# A nanobody against a Paenibacillus phosphotransferase

The target is a Paenibacillus phosphotransferase, possibly just one domain of it: MNIQNLPIEIKEHIGKVQKITFPKQGHTSTVAILDTCDQKYIIKKTENDLYNEWLSDEYQVLQYLYHTGLPVPKVYSFHREDTSRWLLMDYIDGISLREFLSKMPDLQSKEKAIFNFR

The starting nanobody, numbered sequentially rather than by an antibody scheme: EVQLQESGGGLVQAGGSLRLSCAASGSVSNLNVMGWYRQAPGKQREVVAVITRSGSTLYVDSVKGRFTISRDNAKNTVYLQMNSLKPEDTAVYYCNVFKMGADPTAEWGKGTLVTVSS

Backbone model:
């Protein structure tokens, strides 16, 4: 993953990317922090059928929780390519997404909940 | 356009079990996420469990290992098997469905009362 390989729909949404940072990576996806002049974003990419399905499920659940009023990160885009999937969402305050979810008062989602919807 | 009917609530002793059902009718194509929420007297409505069409699940920590969400996609029905019930599980349980798309929408049931006596 690099700035040049970002899908055009994502580039059109976020504008010019000034910096890309790769936090500690999990096994199932590539994760990057995108700095733009307006805000930071998280982007996730998956590249196989099983992990593509899990990322699609993560997108669906985050949209659902957002629309039902829980304080979860807003999801901006879910993009499909032939062998890969991309998820664009809010960046949270320099802390990991797992740490953010541990702070939700009415939903006790451990690190597994975001990265393993089963 | 989607109508939801919960059933299976009632009075049960602590340690007992109940199975909730929620059947969706009407415009039932594309029910991406189905879930259960609950509201105890004097408290805010909270998420209990959600399930995607592919079968991925999320549970609030207070019910993990005791409750099981499942769905029958052919019947557009979601279930909540509640085991090892505690008095703090006493609430009105609402089912909820979520349709993905350009204008994502969520629909709520009328609720079914579960009372767990000590």
């Amino acid at each position: 993953m690099n700035i040049q390989n970002l899908p055009i729909e994502i580039k059109e949404h976020i504008g010019k990317v000034q910096k890309i940072t790769f936090p500690k990576q999990g096994h199932t996806s590539t994760v990057a922090i995108l700095d733009t002049c307006d805000q930071k974003y998280i982007i996730k990419k998956t590249e196989n059928d099983l992990y593509n399905e899990w990322l699609s499920d993560e997108y669906q659940v985050l949209q659902y929780l957002y629309h039902t009023g829980l304080p979860v990160p807003k999801v901006y885009s879910f993009h499909r390519e032939d062998t890969s999937r991309w998820l664009l969402m809010d960046y949270i305050d320099g802390i990991s997404l797992r740490e953010f979810l541990s702070k939700m008062p009415d939903l006790q989602s451990k690190e597994k909940a975001i990265f393993n919807f089963r | 356009e989607v109508q939801l009917q919960e059933s299976g609530g009632g009075l049960v002793q602590a340690g007992g079990s109940l199975r909730l059902s929620c059947a969706a009718s009407g415009s039932v194509s594309n029910l991406n996420v189905m879930g259960w929420y609950r509201q105890a007297p004097g408290k805010q409505r909270e998420v209990v469990a959600v399930i995607t069409r592919s079968g991925s699940t999320l549970y609030v920590d207070s019910v993990k290992g005791r409750f099981t969400i499942s769905r029958d996609n052919a019947k557009n029905t979601v279930y909540l098997q509640m085991n090892s019930l505690k008095p703090e599980d006493t609430a009105v349980y609402y089912c909820n469905v979520f349709k993905m798309g350009a204008d994502p929408t969520a629909e709520w049931g009328k609720g079914t009362l579960v009372t767990v006596s000590s």

The site is a helical stretch of the target, acidic at Glu53 and Asp57 and running through Gln60, Tyr64 and His67 to the loop residue Leu70. The binder's CDR2 meets Asp57, CDR1 and CDR3 cover the middle, and the framework reaches Thr68 and Leu70. Every structure and binding outcome here is predicted, and none is measured.

## Around the CDR loops

The first mutant changes binder Ser54, which hydrogen-bonds to target Asp57, to Glu. With this replacement, the modelled complex seems far more loosely bound. No reliable pose emerges, plausibly because the new carboxylate is repelled by target Glu53 and Asp57.

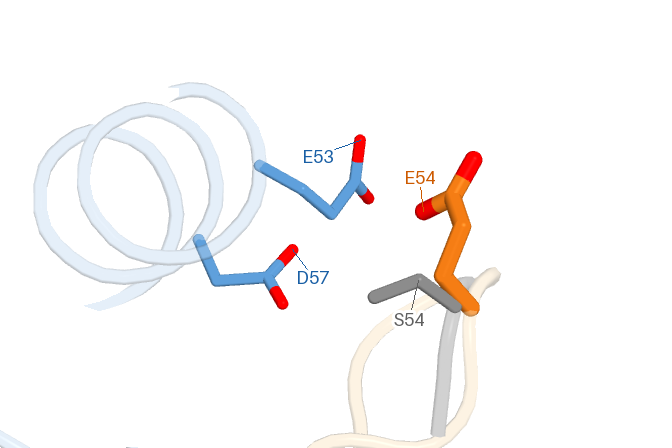
Ser54 to Glu, laid onto the earlier pose near target Glu53 and Asp57, with the old side chain gray, the new one orange and target residues blue. Dashes in these pictures mark polar contacts in a single prediction; the discussion ignores those that don't recur across predictions.

Next comes Asn32 to Gln in CDR1, where Asn only grazes target Gln60. This probably makes no difference to predicted binding. The longer amide is just as marginal, though the pose shifts and contacts with target Val61 and Leu70 lapse. We keep the starting design.

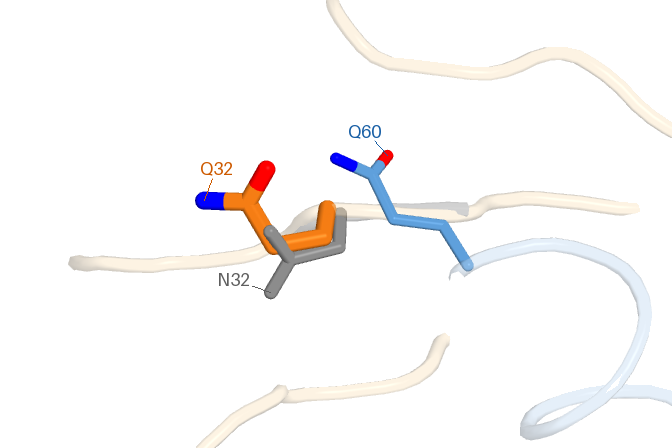
Asn32 to Gln, beside target Gln60.

The next mutant combines Ser54 to Arg with Phe98 to Thr and Pro104 to Leu in CDR3. Ser54 bonds to target Asp57, Phe98 lies against Gln63, Tyr64 and His67, and Pro104 rests on His67. Relative to the start, the predicted interaction is much weaker. There is no dependable pose, so we cannot apportion the loss.

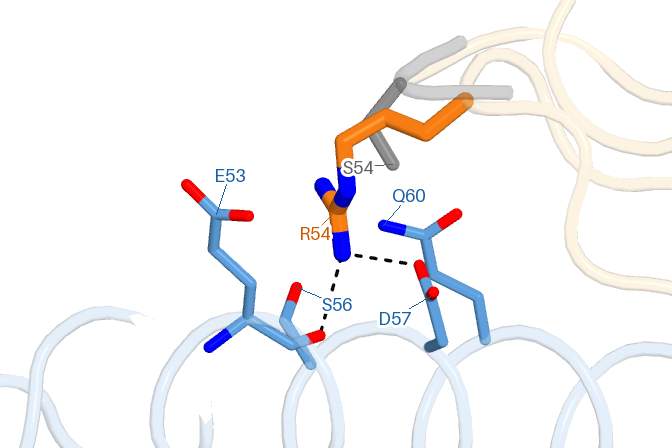
Ser54 to Arg, with target Glu53, Ser56, Asp57 and Gln60.

In CDR2, Val50 to Ile comes with Leu58 to Arg. Val50 touches target Val61 and Tyr64, and Leu58 touches Phe117. Taken together, the replacements appear strongly to disfavor computed binding. The model finds no convincing placement; crowding at 50 or a charge near hydrophobic surface at 58 could be responsible.

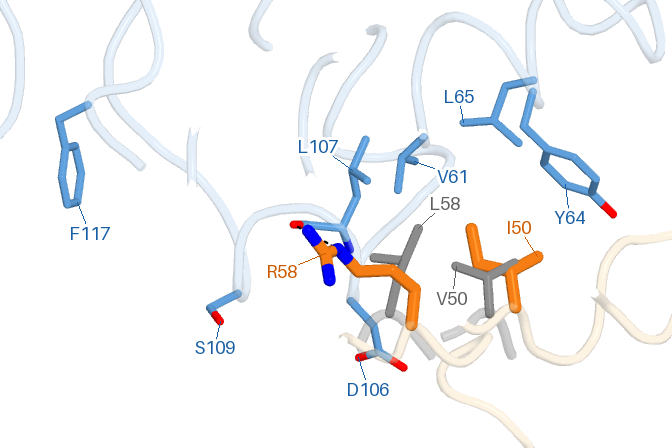
Val50 to Ile and Leu58 to Arg, near target Val61, Tyr64, Leu65 and Phe117.

Another mutant pairs Ser56 to Phe in CDR2 with Ala106 to Thr in CDR3. Ser56 hydrogen-bonds to target Asp57, while Ala106 has no steady partner. Carrying both, the binder is predicted to bind better, and becomes the best design so far. Phe56 gives up the hydrogen bond but covers Asp57 and Val61, Thr106 brushes His67 and Thr68, and binder Tyr37 leaves Leu70. Extra buried surface is a likely reason, though neither replacement is isolated.

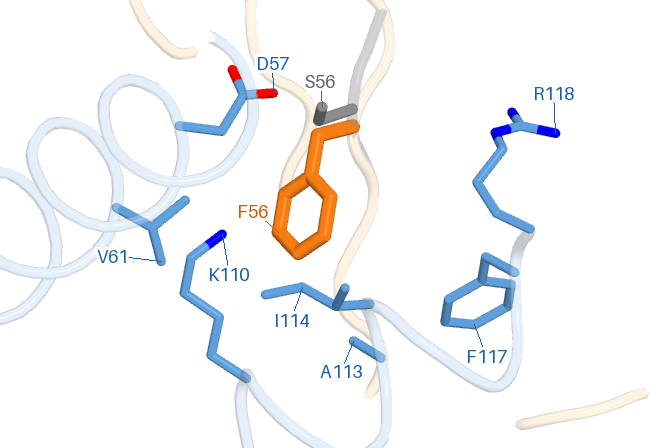
Ser56 to Phe, with target Asp57, Val61, Ile114 and Phe117.

## The face around target Tyr64

On this background we take Phe98 to Leu, where the ring meets target Gln63, Tyr64 and His67. The variant is expected to be better able to bind, and is carried forward. Leu keeps the same partners, and binder Thr106 settles against His67, although Met100 loses Gln60. A smaller hydrophobe may simply fit more comfortably.

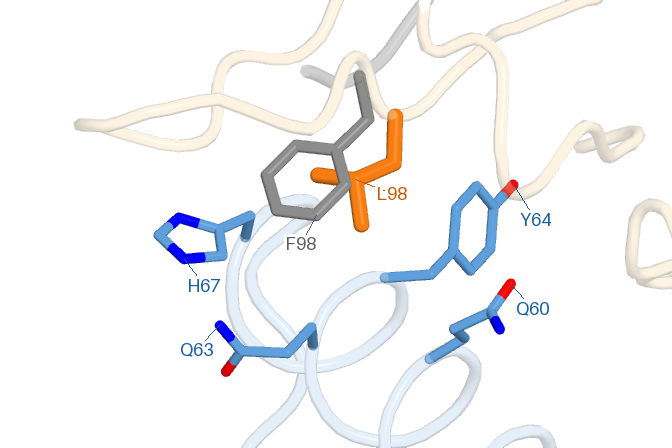
Phe98 to Leu, against target Gln60, Gln63, Tyr64 and His67.

Thr52 to Ser in CDR2 is then combined with Leu98 to Phe. Thr52 both hydrogen-bonds to and leans on target Asp57, and Leu98 covers Gln63, Tyr64 and His67. With this pair, the predicted complex seems much more loosely bound. Ser52 keeps the bond but not the packing, Phe98 has its former partners, and Met100 regains Gln60. Undoing the Leu98 gain presumably costs something, and the missing methyl at 52 may add to it.

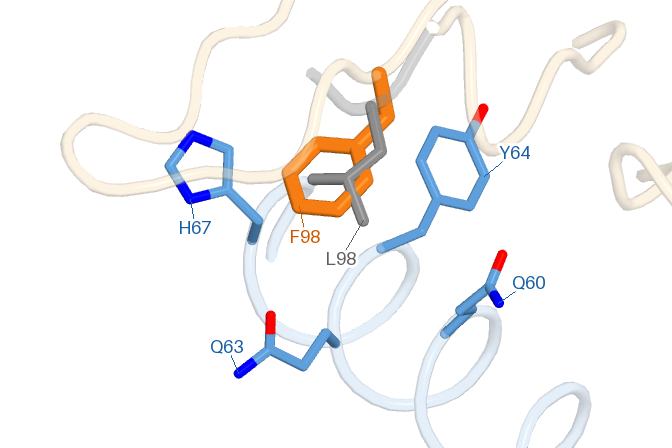
Leu98 to Phe, against target Gln60, Gln63, Tyr64 and His67.

Next are Leu98 to Tyr and Pro104 to Ala, both at residues touching target His67. The pair probably impairs modelled binding. Tyr98 keeps Leu's partners and adds a hydrogen bond to Gln63, but Ala104 hardly reaches His67. Either the returning aromatic bulk or the lost proline could outweigh that bond.

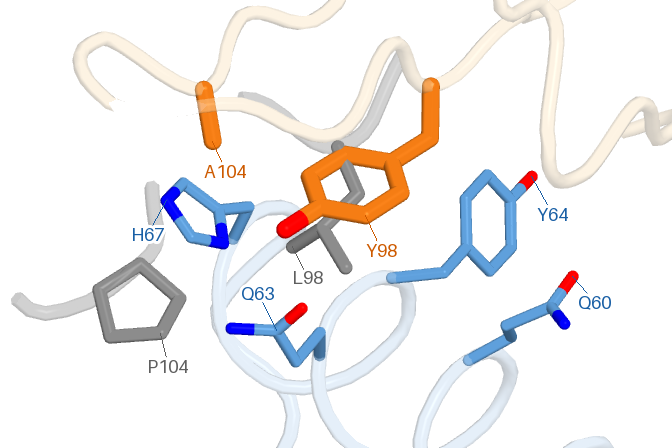
Leu98 to Tyr and Pro104 to Ala, with target Gln60, Gln63, Tyr64 and His67.

Leu98 to Asn alters the same contact with target Gln63, Tyr64 and His67 on its own. Relative to the best design so far, it makes the computed interaction far weaker. Asn holds only Tyr64, the pose shifts, and binder Tyr37 loses its hydrogen bond to Thr68. Since Asn is close to Leu in size, the position seems to need nonpolar character.

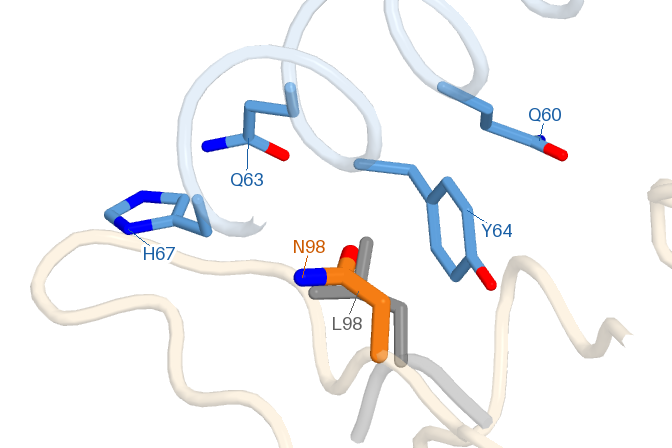
Leu98 to Asn, near target Gln60, Gln63, Tyr64 and His67.

## CDR2 and the acidic end of the site

One mutant carries Thr52 to Ser, Phe56 to Ser and Leu58 to Lys. Thr52 holds target Asp57, Phe56 covers Asp57, Val61 and Phe117, and Leu58 here lies against target Leu97, Arg98 and Leu101. Together, the replacements appear heavily to disfavor predicted binding. No trustworthy pose remains, perhaps because so much of the loop's hydrophobic surface goes at once.

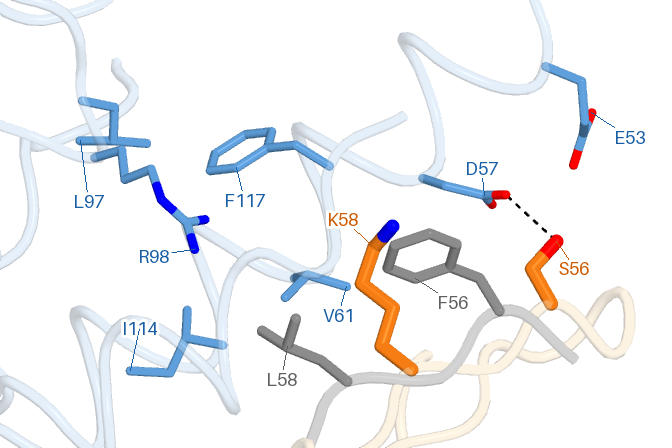
Phe56 to Ser and Leu58 to Lys, near target Asp57, Val61, Leu97, Arg98 and Phe117.

Nearby in CDR3 we have Met100 to Trp, where Met touches target Tyr59. Carrying Trp, the binder is predicted to bind worse than the best design so far. The indole reaches both Tyr59 and Gln60, and binder Asn32 also closes on Gln60, so the contacts do not explain the loss.

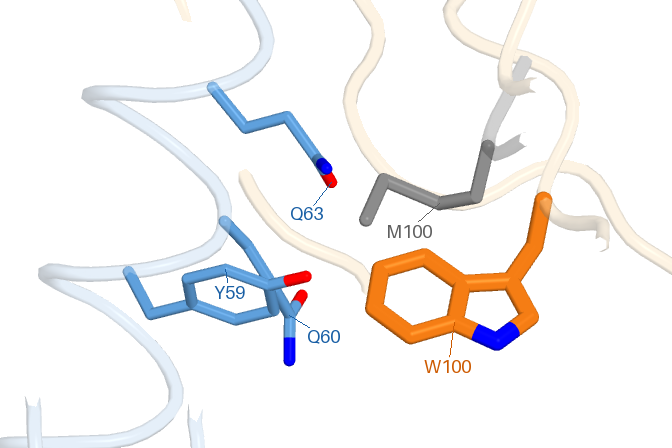
Met100 to Trp, beside target Tyr59, Gln60 and Gln63.

Ser54 to Arg now appears alone, replacing the hydroxyl that bonds to target Asp57. This variant is expected to be about as able to bind, and Ser stays. Arg lies along Glu53 and forms salt bridges with it and Asp57, whose benefit may be offset by desolvating and ordering a long side chain. This suggests that Glu suffers here for its charge, and that the earlier triple mutant suffers from its CDR3 changes, though the background differs.

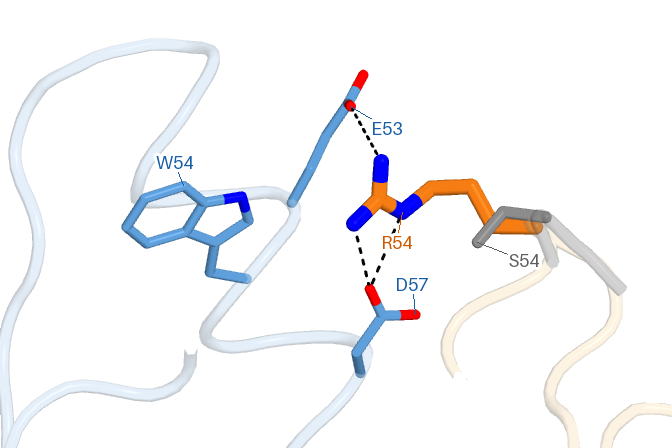
Ser54 to Arg, with the old binder laid onto the new pose, near target Glu53, Trp54 and Asp57.

## Along the helix from target Gln60 to His67

Val33 to Ser changes a CDR1 residue that sits against target Gln60 and Tyr64. With Ser, the modelled complex seems more loosely bound. It retains only Tyr64, and despite some new packing elsewhere, binder Thr52 loses its bond to Asp57 and Met100 leaves Tyr59. A small polar group probably underfills this spot.

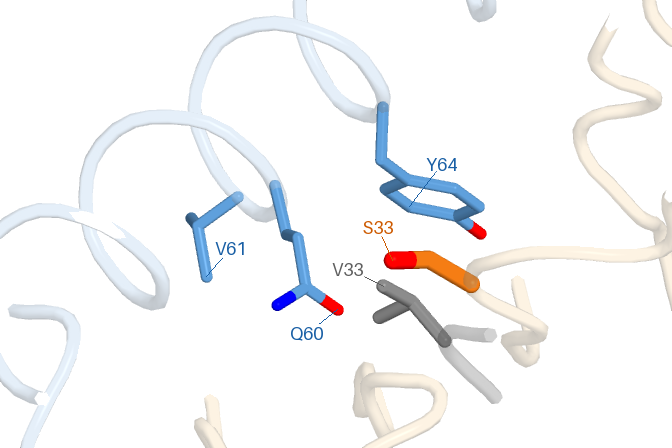
Val33 to Ser, near target Gln60, Val61 and Tyr64.

Thr106 to Gly removes a CDR3 side chain resting on target His67. It probably impairs predicted binding severely. Gly makes no steady contact and the pose shifts. Binder Tyr37 gains a bond to Tyr64, but Pro104 leaves His67, Leu98 leaves Gln63, and Thr52 loses its bond to Asp57. Such widespread change suggests that glycine loosens the loop as well as removing a contact.

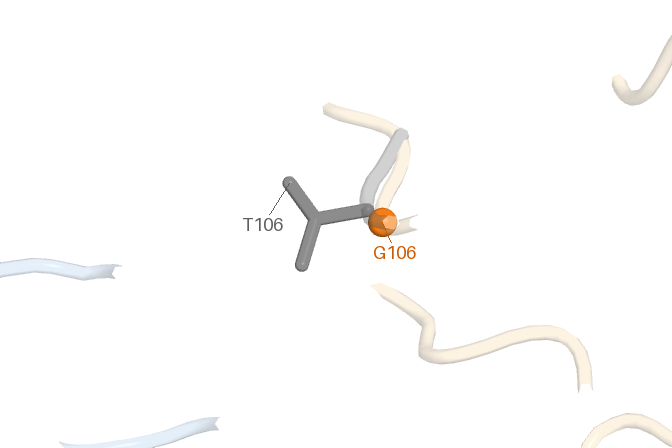
Thr106 to Gly, with the old binder laid onto the new pose and no target residue close enough to draw.

The next mutant has Asn30 to Ser and Val33 to Pro in CDR1, plus Arg53 to Ser in CDR2. Only Val33 has steady partners, target Gln60 and Tyr64. Relative to the best design so far, the predicted interaction is stronger, and we keep all three. Ser30 makes no steady contact, Pro33 preserves Val's partners, and Ser53 hydrogen-bonds to Gln60 through both backbone and side chain. The pose shifts, bringing binder Thr52 and Met100 onto Gln60 and Ser54 onto Glu53. A closer fit around Gln60 is a plausible reason, but no single replacement can take the credit.

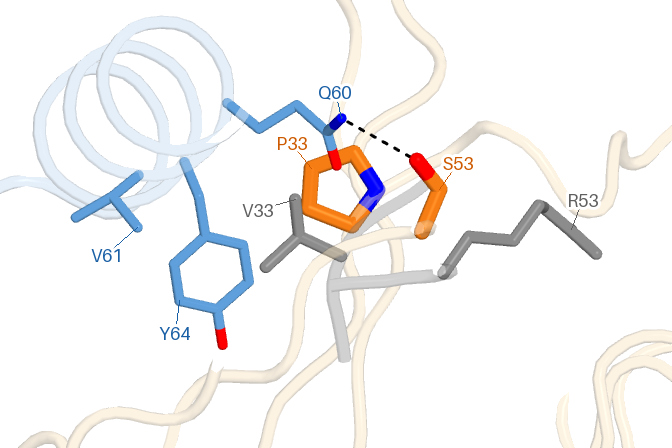
Val33 to Pro and Arg53 to Ser, with target Gln60, Val61 and Tyr64.

## The edges of the site

Phe56 to Ile replaces the binder ring spanning target Asp57 and Val61. Taken on its own, it appears to disfavor computed binding. Ile keeps Asp57 but loses Val61, so reach seems to matter here as well as hydrophobicity.

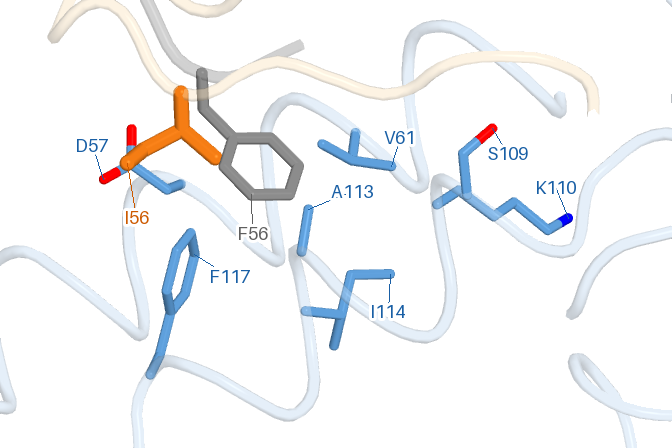
Phe56 to Ile, near target Asp57, Val61, Ile114 and Phe117.

Ser54 to Thr, Phe56 to Pro and Pro104 to Asn come together. Ser54 contacts target Glu53 and Asp57, Phe56 covers Asp57 and Val61, and Pro104 rests on His67. Carrying these, the binder is predicted to bind far worse. Thr54 and Pro56 have no steady partners, and the pose shifts so that Asn104 hydrogen-bonds to target Gln25, Gly26, Thr28 and Ser29. These new bonds apparently cannot compensate for the lost hold on the helix.

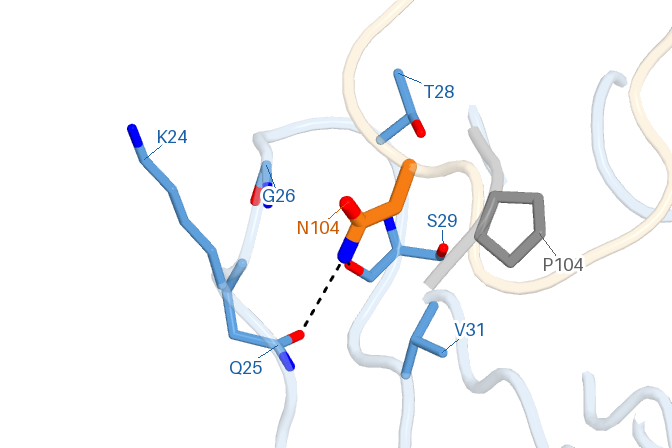
Pro104 to Asn, with the old binder laid onto the new pose, near target Gln25, Gly26, Thr28, Ser29 and Val31.

## What the target wants

The best design overall carries Ser30, Pro33, Ser53, Phe56, Leu98 and Thr106. It has a confidently modelled interface and is predicted to bind far better than the start: EVQLQESGGGLVQAGGSLRLSCAASGSVSSLNPMGWYRQAPGKQREVVAVITSSGFTLYVDSVKGRFTISRDNAKNTVYLQMNSLKPEDTAVYYCNVLKMGADPTTEWGKGTLVTVSS

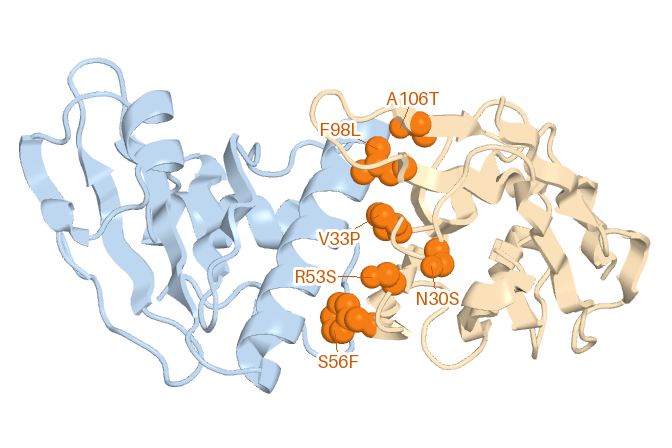
The final complex, with the target pale blue, the binder pale orange and side chains that differ from the start as orange spheres.

The predictions favor nonpolar cover for the middle of the target helix. That means Leu at binder position 98, over Gln63, Tyr64 and His67, and a compact residue such as Pro or Val at 33, over Gln60 and Tyr64. The preferred design also has Met100 along Tyr59, Pro104 on His67 and Thr at 106. Binder Tyr37, Val47, Asn96 and Trp108 complete the surface against Tyr64, Thr68 and Leu70, but are untested.

Toward the acidic end, the models favor small hydroxyl residues, with binder Thr52 and Ser54 bonding to target Asp57 and Ser53 to Gln60, alongside a Phe56 ring that reaches Val61. They disfavor Glu at 54, Ser at 33, Ile at 56, Asn or Phe at 98, Trp at 100 and Gly at 106. A positive charge at 58 is suspect, though seen only in combinations. Added hydrogen bonds or salt bridges do not by themselves ensure better predicted binding.